How can a protein grip a surface where oily side chains lie among charged and polar ones? It has to cover the first kind without stranding the second away from water. That is the problem posed by this largely helical site on RuvC, a bacterial enzyme that cuts Holliday junctions in DNA. The binder is a nanobody of 114 residues. Every structure and outcome here reflects a computer's prediction of the interface, not a laboratory measurement.

Target sequence: MAAPIRILGLDPGLRKTGWGIILSEGSKLGFVACGCVESDEKRTLAERLRQLHDGLAGVIAAWTPDEAAVEETFVNRDPQSALKLGQARGIALVVPALAGLSVAEYAANLVKKTVVGVGHADKKQVQMMIRVLLPKAETTSADAADALAVAICHAQHRGMRNLAVQMRAGGSPV

Starting nanobody: QVQLVETGGGLVQPGGSLRLSCTASGFDISLYAMTWYRQAPGKQRELVAVISSDGSRTNYTDSVRGRFTISRDNTKNMVYLQMNSLKPEDTAVYYCNVGLSKSWGQGTQVTVSS

Residues are numbered sequentially along each chain, not by an antibody scheme. Each variant is built from the best design so far, the incumbent, and compared with it. The first incumbent is the starting nanobody, which has no reliable pose on the target.

S52T adds a methyl group to the binder's Ser52, in CDR2, which has no contacts that can yet be assigned. Is predicted binding impaired?

Result: Yes, impaired, and Ser52 stays. The variant also lacks a reliable pose, so contacts cannot explain the loss.

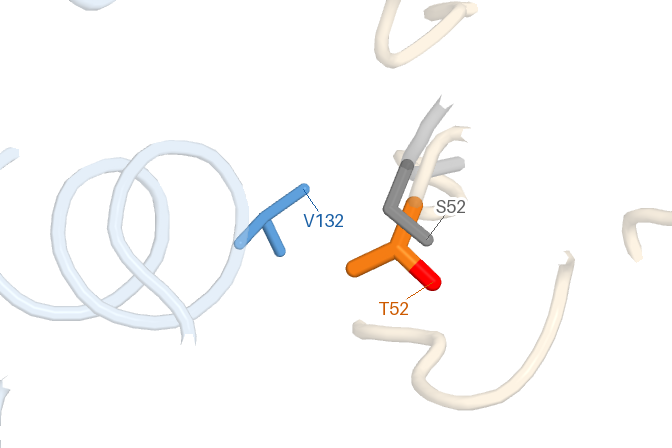
S52T near the target's Val132, with the old side chain gray, the new one orange and target residues blue, as in all the close-ups. Only one of the repeated predictions is pictured each time, with dashes for its possible hydrogen bonds; the discussion ignores those that don't recur across predictions.

R57T shortens the binder's Arg57, another CDR2 residue with no known partner, and removes its charge. Is this variant expected to bind worse than the incumbent?

Result: No, they are comparable. Thr57 does settle against the target's Val132, but the contact brings no clear advantage and the replacement is not kept.

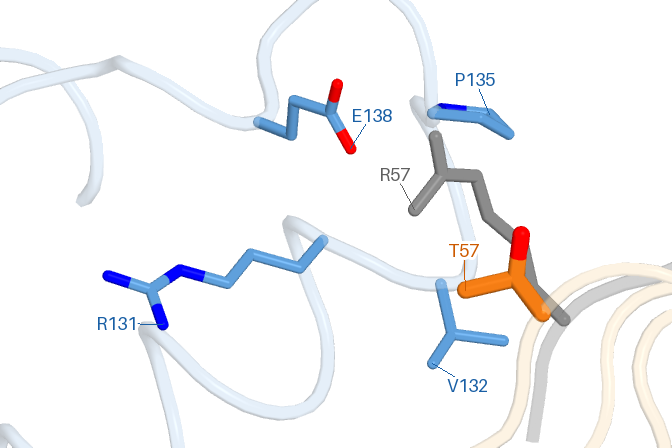
R57T with the target's Arg131, Val132, Pro135 and Glu138.

Y32K and R57V come together, putting lysine in CDR1 and valine in CDR2. Neither old residue has a defined contact. Does the pair compromise modelled binding?

Result: It doesn't; it strengthens it, and both enter the incumbent. Lys32 grazes the target's Ser27, while Val57 rests on the target's Val132. Two valines are a natural nonpolar match, but the credit cannot be divided between the replacements.

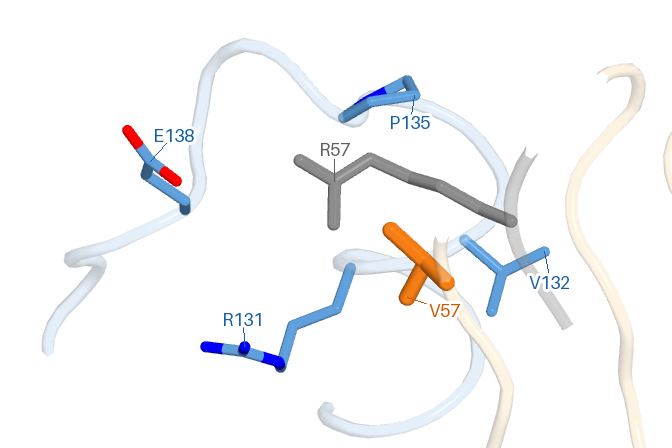
R57V with the target's Arg131, Val132, Pro135 and Glu138.

T35E puts an acid in place of the binder's Thr35, a CDR1 residue lying against the target's Met129. Which is predicted to bind more strongly, variant or incumbent?

Result: The incumbent, by a wide margin. The variant has no dependable pose. Glutamate is probably too long for this spot, and a methionine offers nothing to offset its charge.

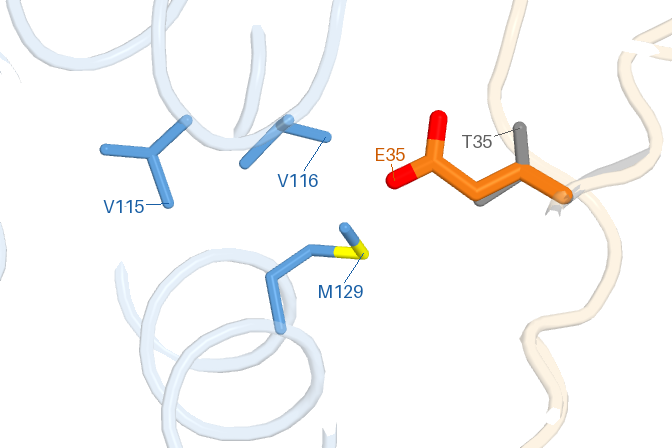
T35E laid onto the earlier design's pose, with the target's Val115, Val116 and Met129.

I51F gives an aromatic ring to CDR2, where the binder's Ile51 only brushes the target's Val132. What would you expect it to do to binding strength?

Result: Probably nothing. Phe51 touches Val132 just as lightly, and although the binder's Val50 gains contact with the target's Met128, the prediction hardly moves. Ile51 stays.

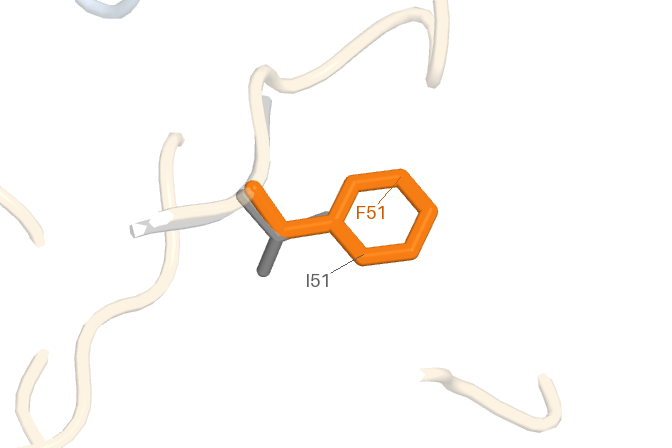
I51F, with no target residue close enough to be drawn.

S52Q lengthens the binder's Ser52, which now sits against the target's Val132. Does it hurt predicted binding?

Result: Yes, badly, and the variant is dropped. No convincing pose remains. A flexible, polar amide may be hard to accommodate against this nonpolar side chain.

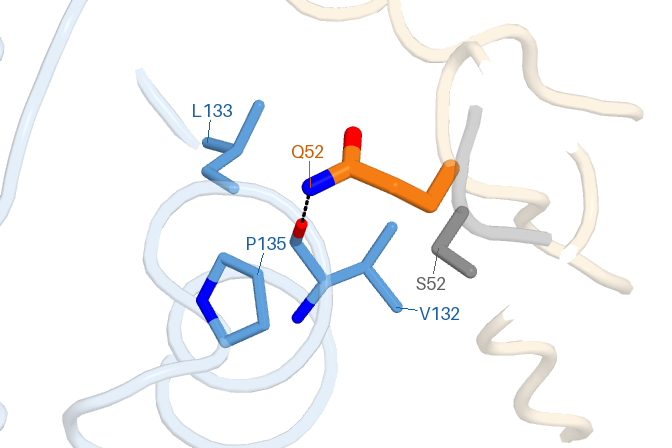
S52Q with the target's Val132, Leu133 and Pro135.

T35Y places a large ring where the binder's Thr35 meets the target's Met129. Is computed binding impaired?

Result: Yes, severely, and the pose becomes uncertain. Tyrosine and glutamate differ in chemistry but both outsize threonine, which suggests that space here is tight. Thr35 is retained.

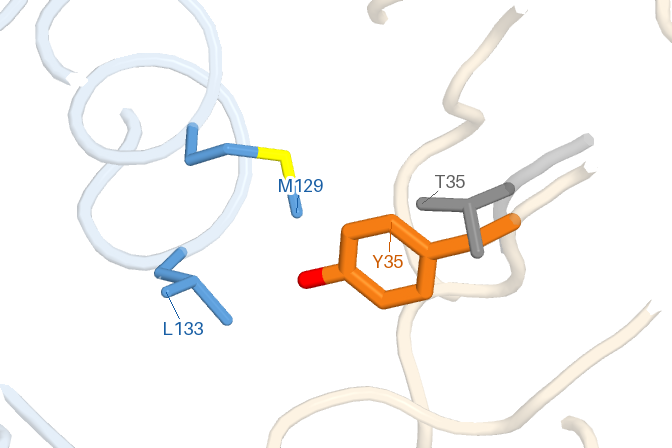
T35Y with the target's Met129 and Leu133.

S52H puts an imidazole ring in place of the binder's Ser52, the neighbor of the target's Val132. Is the variant predicted to bind worse than the incumbent?

Result: No, better, and it becomes the incumbent. His52 lies against both Val132 and Pro135 of the target, and the binder's Asn59 gains a hydrogen bond to the backbone of the target's Met128. A flat ring may fit this surface in a way that branched threonine and flexible glutamine do not.

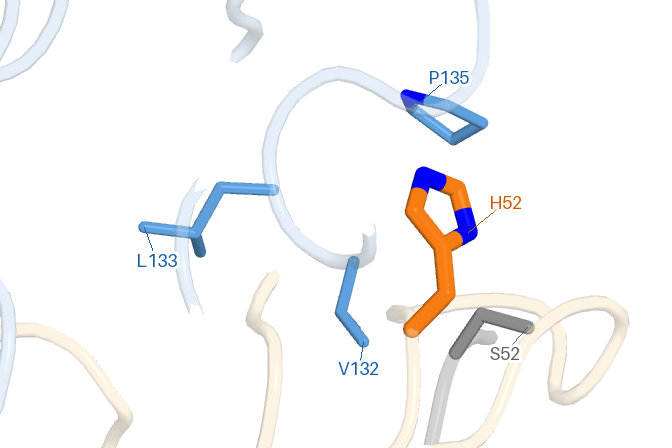
S52H with the target's Val132, Leu133 and Pro135.

I51Y replaces the binder's Ile51, still in only glancing contact with the target's Val132. Does tyrosine compromise modelled binding?

Result: Yes, heavily; the pose is no longer reliable and Ile51 stays. Phenylalanine was tolerated in an earlier incumbent, so the extra hydroxyl is a suspect. This position usually faces a nanobody's core, where a polar tip could disturb CDR2.

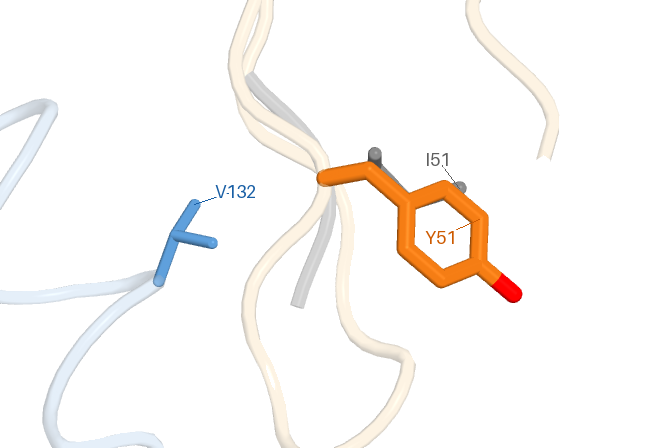
I51Y laid onto the earlier design's pose, with the target's Val132.

D28S removes a negative charge from CDR1, where the binder's Asp28 has no lasting contact with the target. Which should bind more strongly, variant or incumbent?

Result: Neither; they look equivalent in the prediction. Ser28 finds no steady partner either, so the position seems to lie outside the interface. The binder's Thr61 picks up contact with the target's Met128 to no evident benefit, and Asp28 remains.

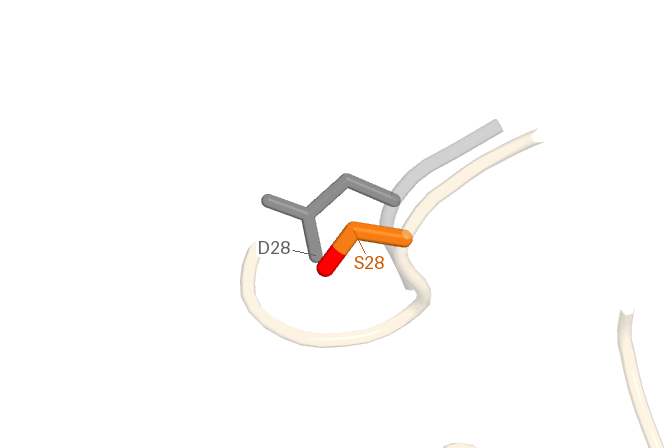
D28S, with no target residue near enough to be drawn.

S101Q extends the binder's Ser101, a CDR3 residue that skims the target's Gly117. What effect on binding strength would you expect?

Result: Probably none. Gln101 brushes the target's Lys113, Thr114 and Gly117, while the binder's Leu100 loses its hold on Thr114. Such light touches apparently add little, and the incumbent stands.

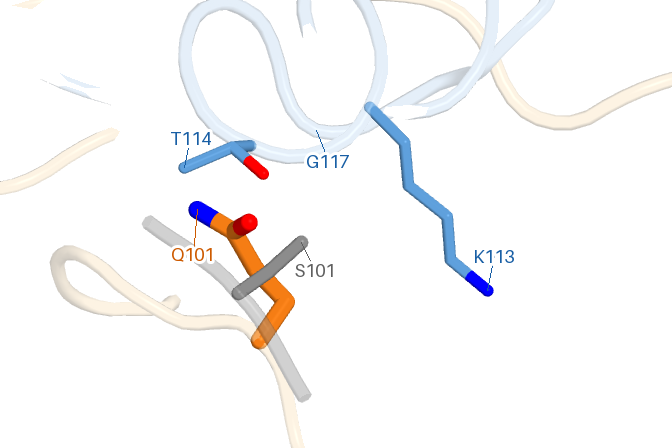
S101Q with the target's Lys113, Thr114 and Gly117.

L31Q and V50I are made together. The binder's Leu31, in CDR1, grazes the target's Ser27 and Lys28; its Val50, in CDR2, presses on the target's Met129 and Val132. Does the pair hurt predicted binding?

Result: Yes, greatly, and neither is kept. The variant has no trustworthy pose. Isoleucine's extra carbon may crowd a snug contact, but neither replacement is tested alone, so Gln31 could also be responsible.

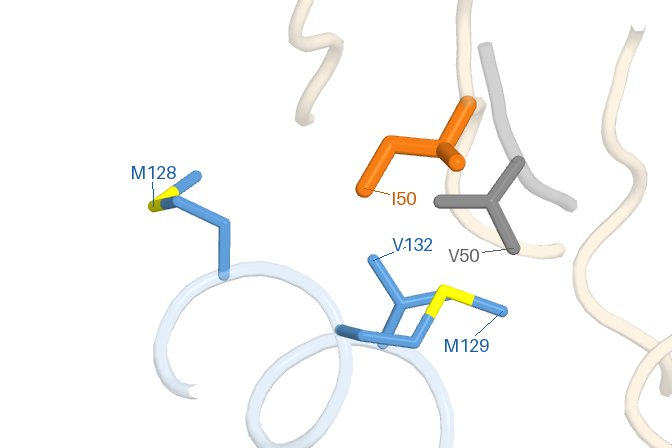
V50I with the target's Met128, Met129 and Val132.

L100R puts a charge in CDR3, where the binder's Leu100 nestles against the target's Thr114 and Ile152. Is modelled binding impaired?

Result: No, it is preserved. Arg100 keeps Thr114, gives up Ile152, and lies along the target's Gln156, hydrogen bonding to it through both backbone and side chain. The polar gains seem only to balance the lost nonpolar contact, and Leu100 stays.

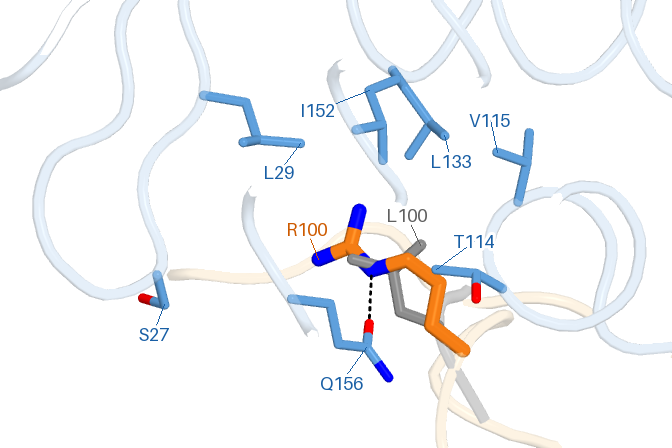
L100R with the target's Ser27, Leu29, Thr114, Val115, Leu133, Ile152 and Gln156.

N59D turns an amide into an acid in CDR2. The binder's Asn59 rests on the target's Met128 and hydrogen bonds to its backbone. Is the variant expected to bind worse than the incumbent?

Result: No, better, and Asp59 is carried forward. It loses that hydrogen bond but stays against Met128 and forms a salt bridge with the target's Arg131. The binder's His52 also trades packing on the target's Val132 for a hydrogen bond to its backbone. Adding a complementary charge without adding bulk is the likely advantage.

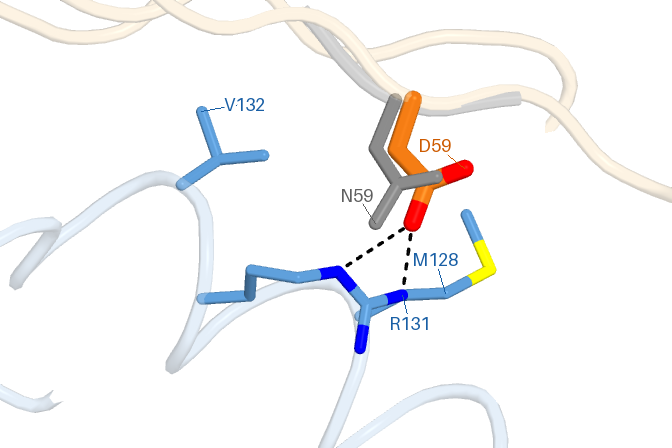
N59D with the target's Met128, Arg131 and Val132.

A33V enlarges the binder's Ala33, a CDR1 residue that only just reaches the target's Leu133. Does it compromise predicted binding?

Result: It doesn't; it strengthens it, giving a new incumbent. Val33 makes full contact with Leu133, and the binder's Leu100 now meets that leucine too. The two added methyl groups probably fill a nonpolar gap.

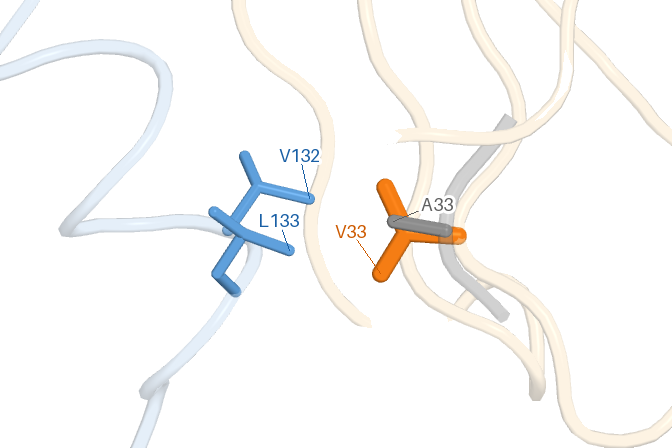
A33V with the target's Val132 and Leu133.

D59Q substitutes a longer, neutral side chain for the binder's Asp59, which touches the target's Met128 and pairs with its Arg131. Which is computed to bind more strongly?

Result: The incumbent, so Asp59 stays. Gln59 lies against the target's Met128, Arg131 and Val132, but the salt bridge is gone, and the binder's Arg65 comes close to the target's similarly charged Lys124. With both amides trailing aspartate, charge appears to matter more here than breadth of contact.

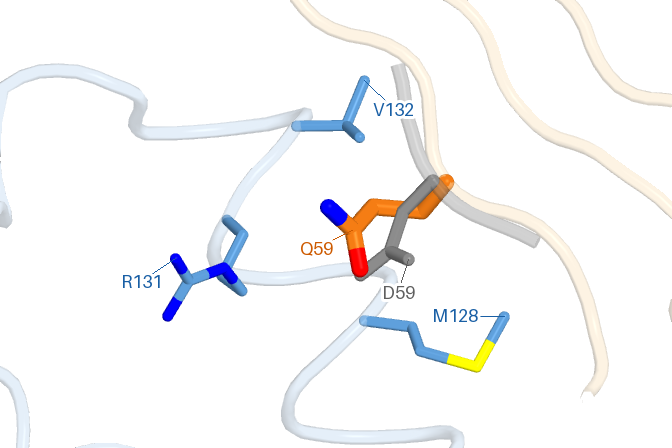
D59Q with the target's Met128, Arg131 and Val132.

G99A adds a methyl group to CDR3 at the binder's Gly99, which has no consistent target contact. What would you expect it to do to binding?

Result: Probably strengthen it, and the replacement is kept. Ala99 lightly touches the target's Met129 and Leu133. The binder's Arg45 gains contact with the target's Val118, while its Leu100 leaves Leu133. Alanine may fill a small space or stiffen the loop, though these slight contacts do not settle the cause.

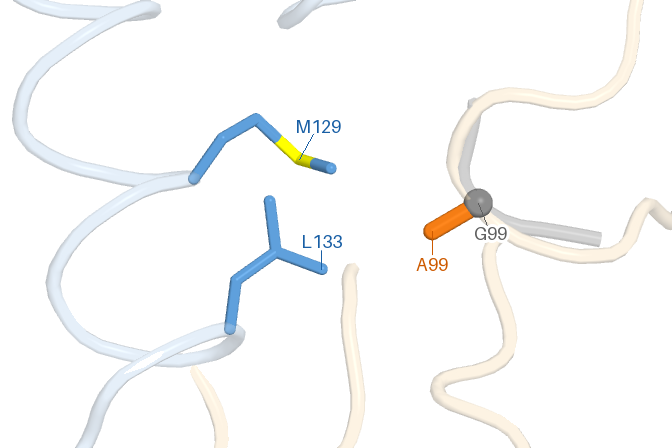
G99A with the target's Met129 and Leu133.

This variant is the best design overall, carrying Y32K, A33V, S52H, R57V, N59D and G99A. It is predicted to bind far better than the start, with a confidently modelled interface.

Final nanobody: QVQLVETGGGLVQPGGSLRLSCTASGFDISLKVMTWYRQAPGKQRELVAVIHSDGSVTDYTDSVRGRFTISRDNTKNMVYLQMNSLKPEDTAVYYCNVALSKSWGQGTQVTVSS

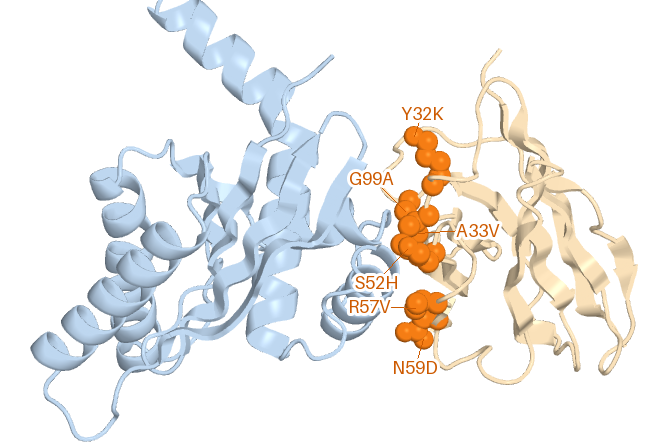
The whole final complex, with the target pale blue, the binder pale orange and side chains that differ from the start as orange spheres.

What does this target want? The predictions favor compact side chains over its nonpolar patch of Met128, Met129, Val132 and Leu133. The binder supplies Val33 against Leu133, Thr35 against Met129, Val50 against Met129 and Val132, and Val57 against Val132, with a small alanine at position 99. Its Leu100 covers the target's Val115, Ile152 and Gln156, although arginine fared comparably when tried there.

Around that patch, the predictions favor specific polar partners. The binder's His52 rests on the target's Pro135 and hydrogen bonds to the Val132 backbone. Its Asp59 pairs with the target's Arg131, which also takes a hydrogen bond from the backbone of the binder's Thr58, and its Lys32 hydrogen bonds to the target's Ser27.

The unchanged framework also forms part of the modelled interface. The binder's Tyr37, Arg45 and Leu47 together cover the target's Val116 to Val118, with Leu47 also reaching both methionines. Its Gln44 hydrogen bonds to the target's His120, and its Asp62 pairs with the target's Lys124.

On the binder, the predictions argue against larger side chains at position 35, tyrosine at 51, threonine or glutamine at 52, a neutral amide at 59, and the combination of L31Q with V50I. They favor close fit and matched charge over simply touching more of the target.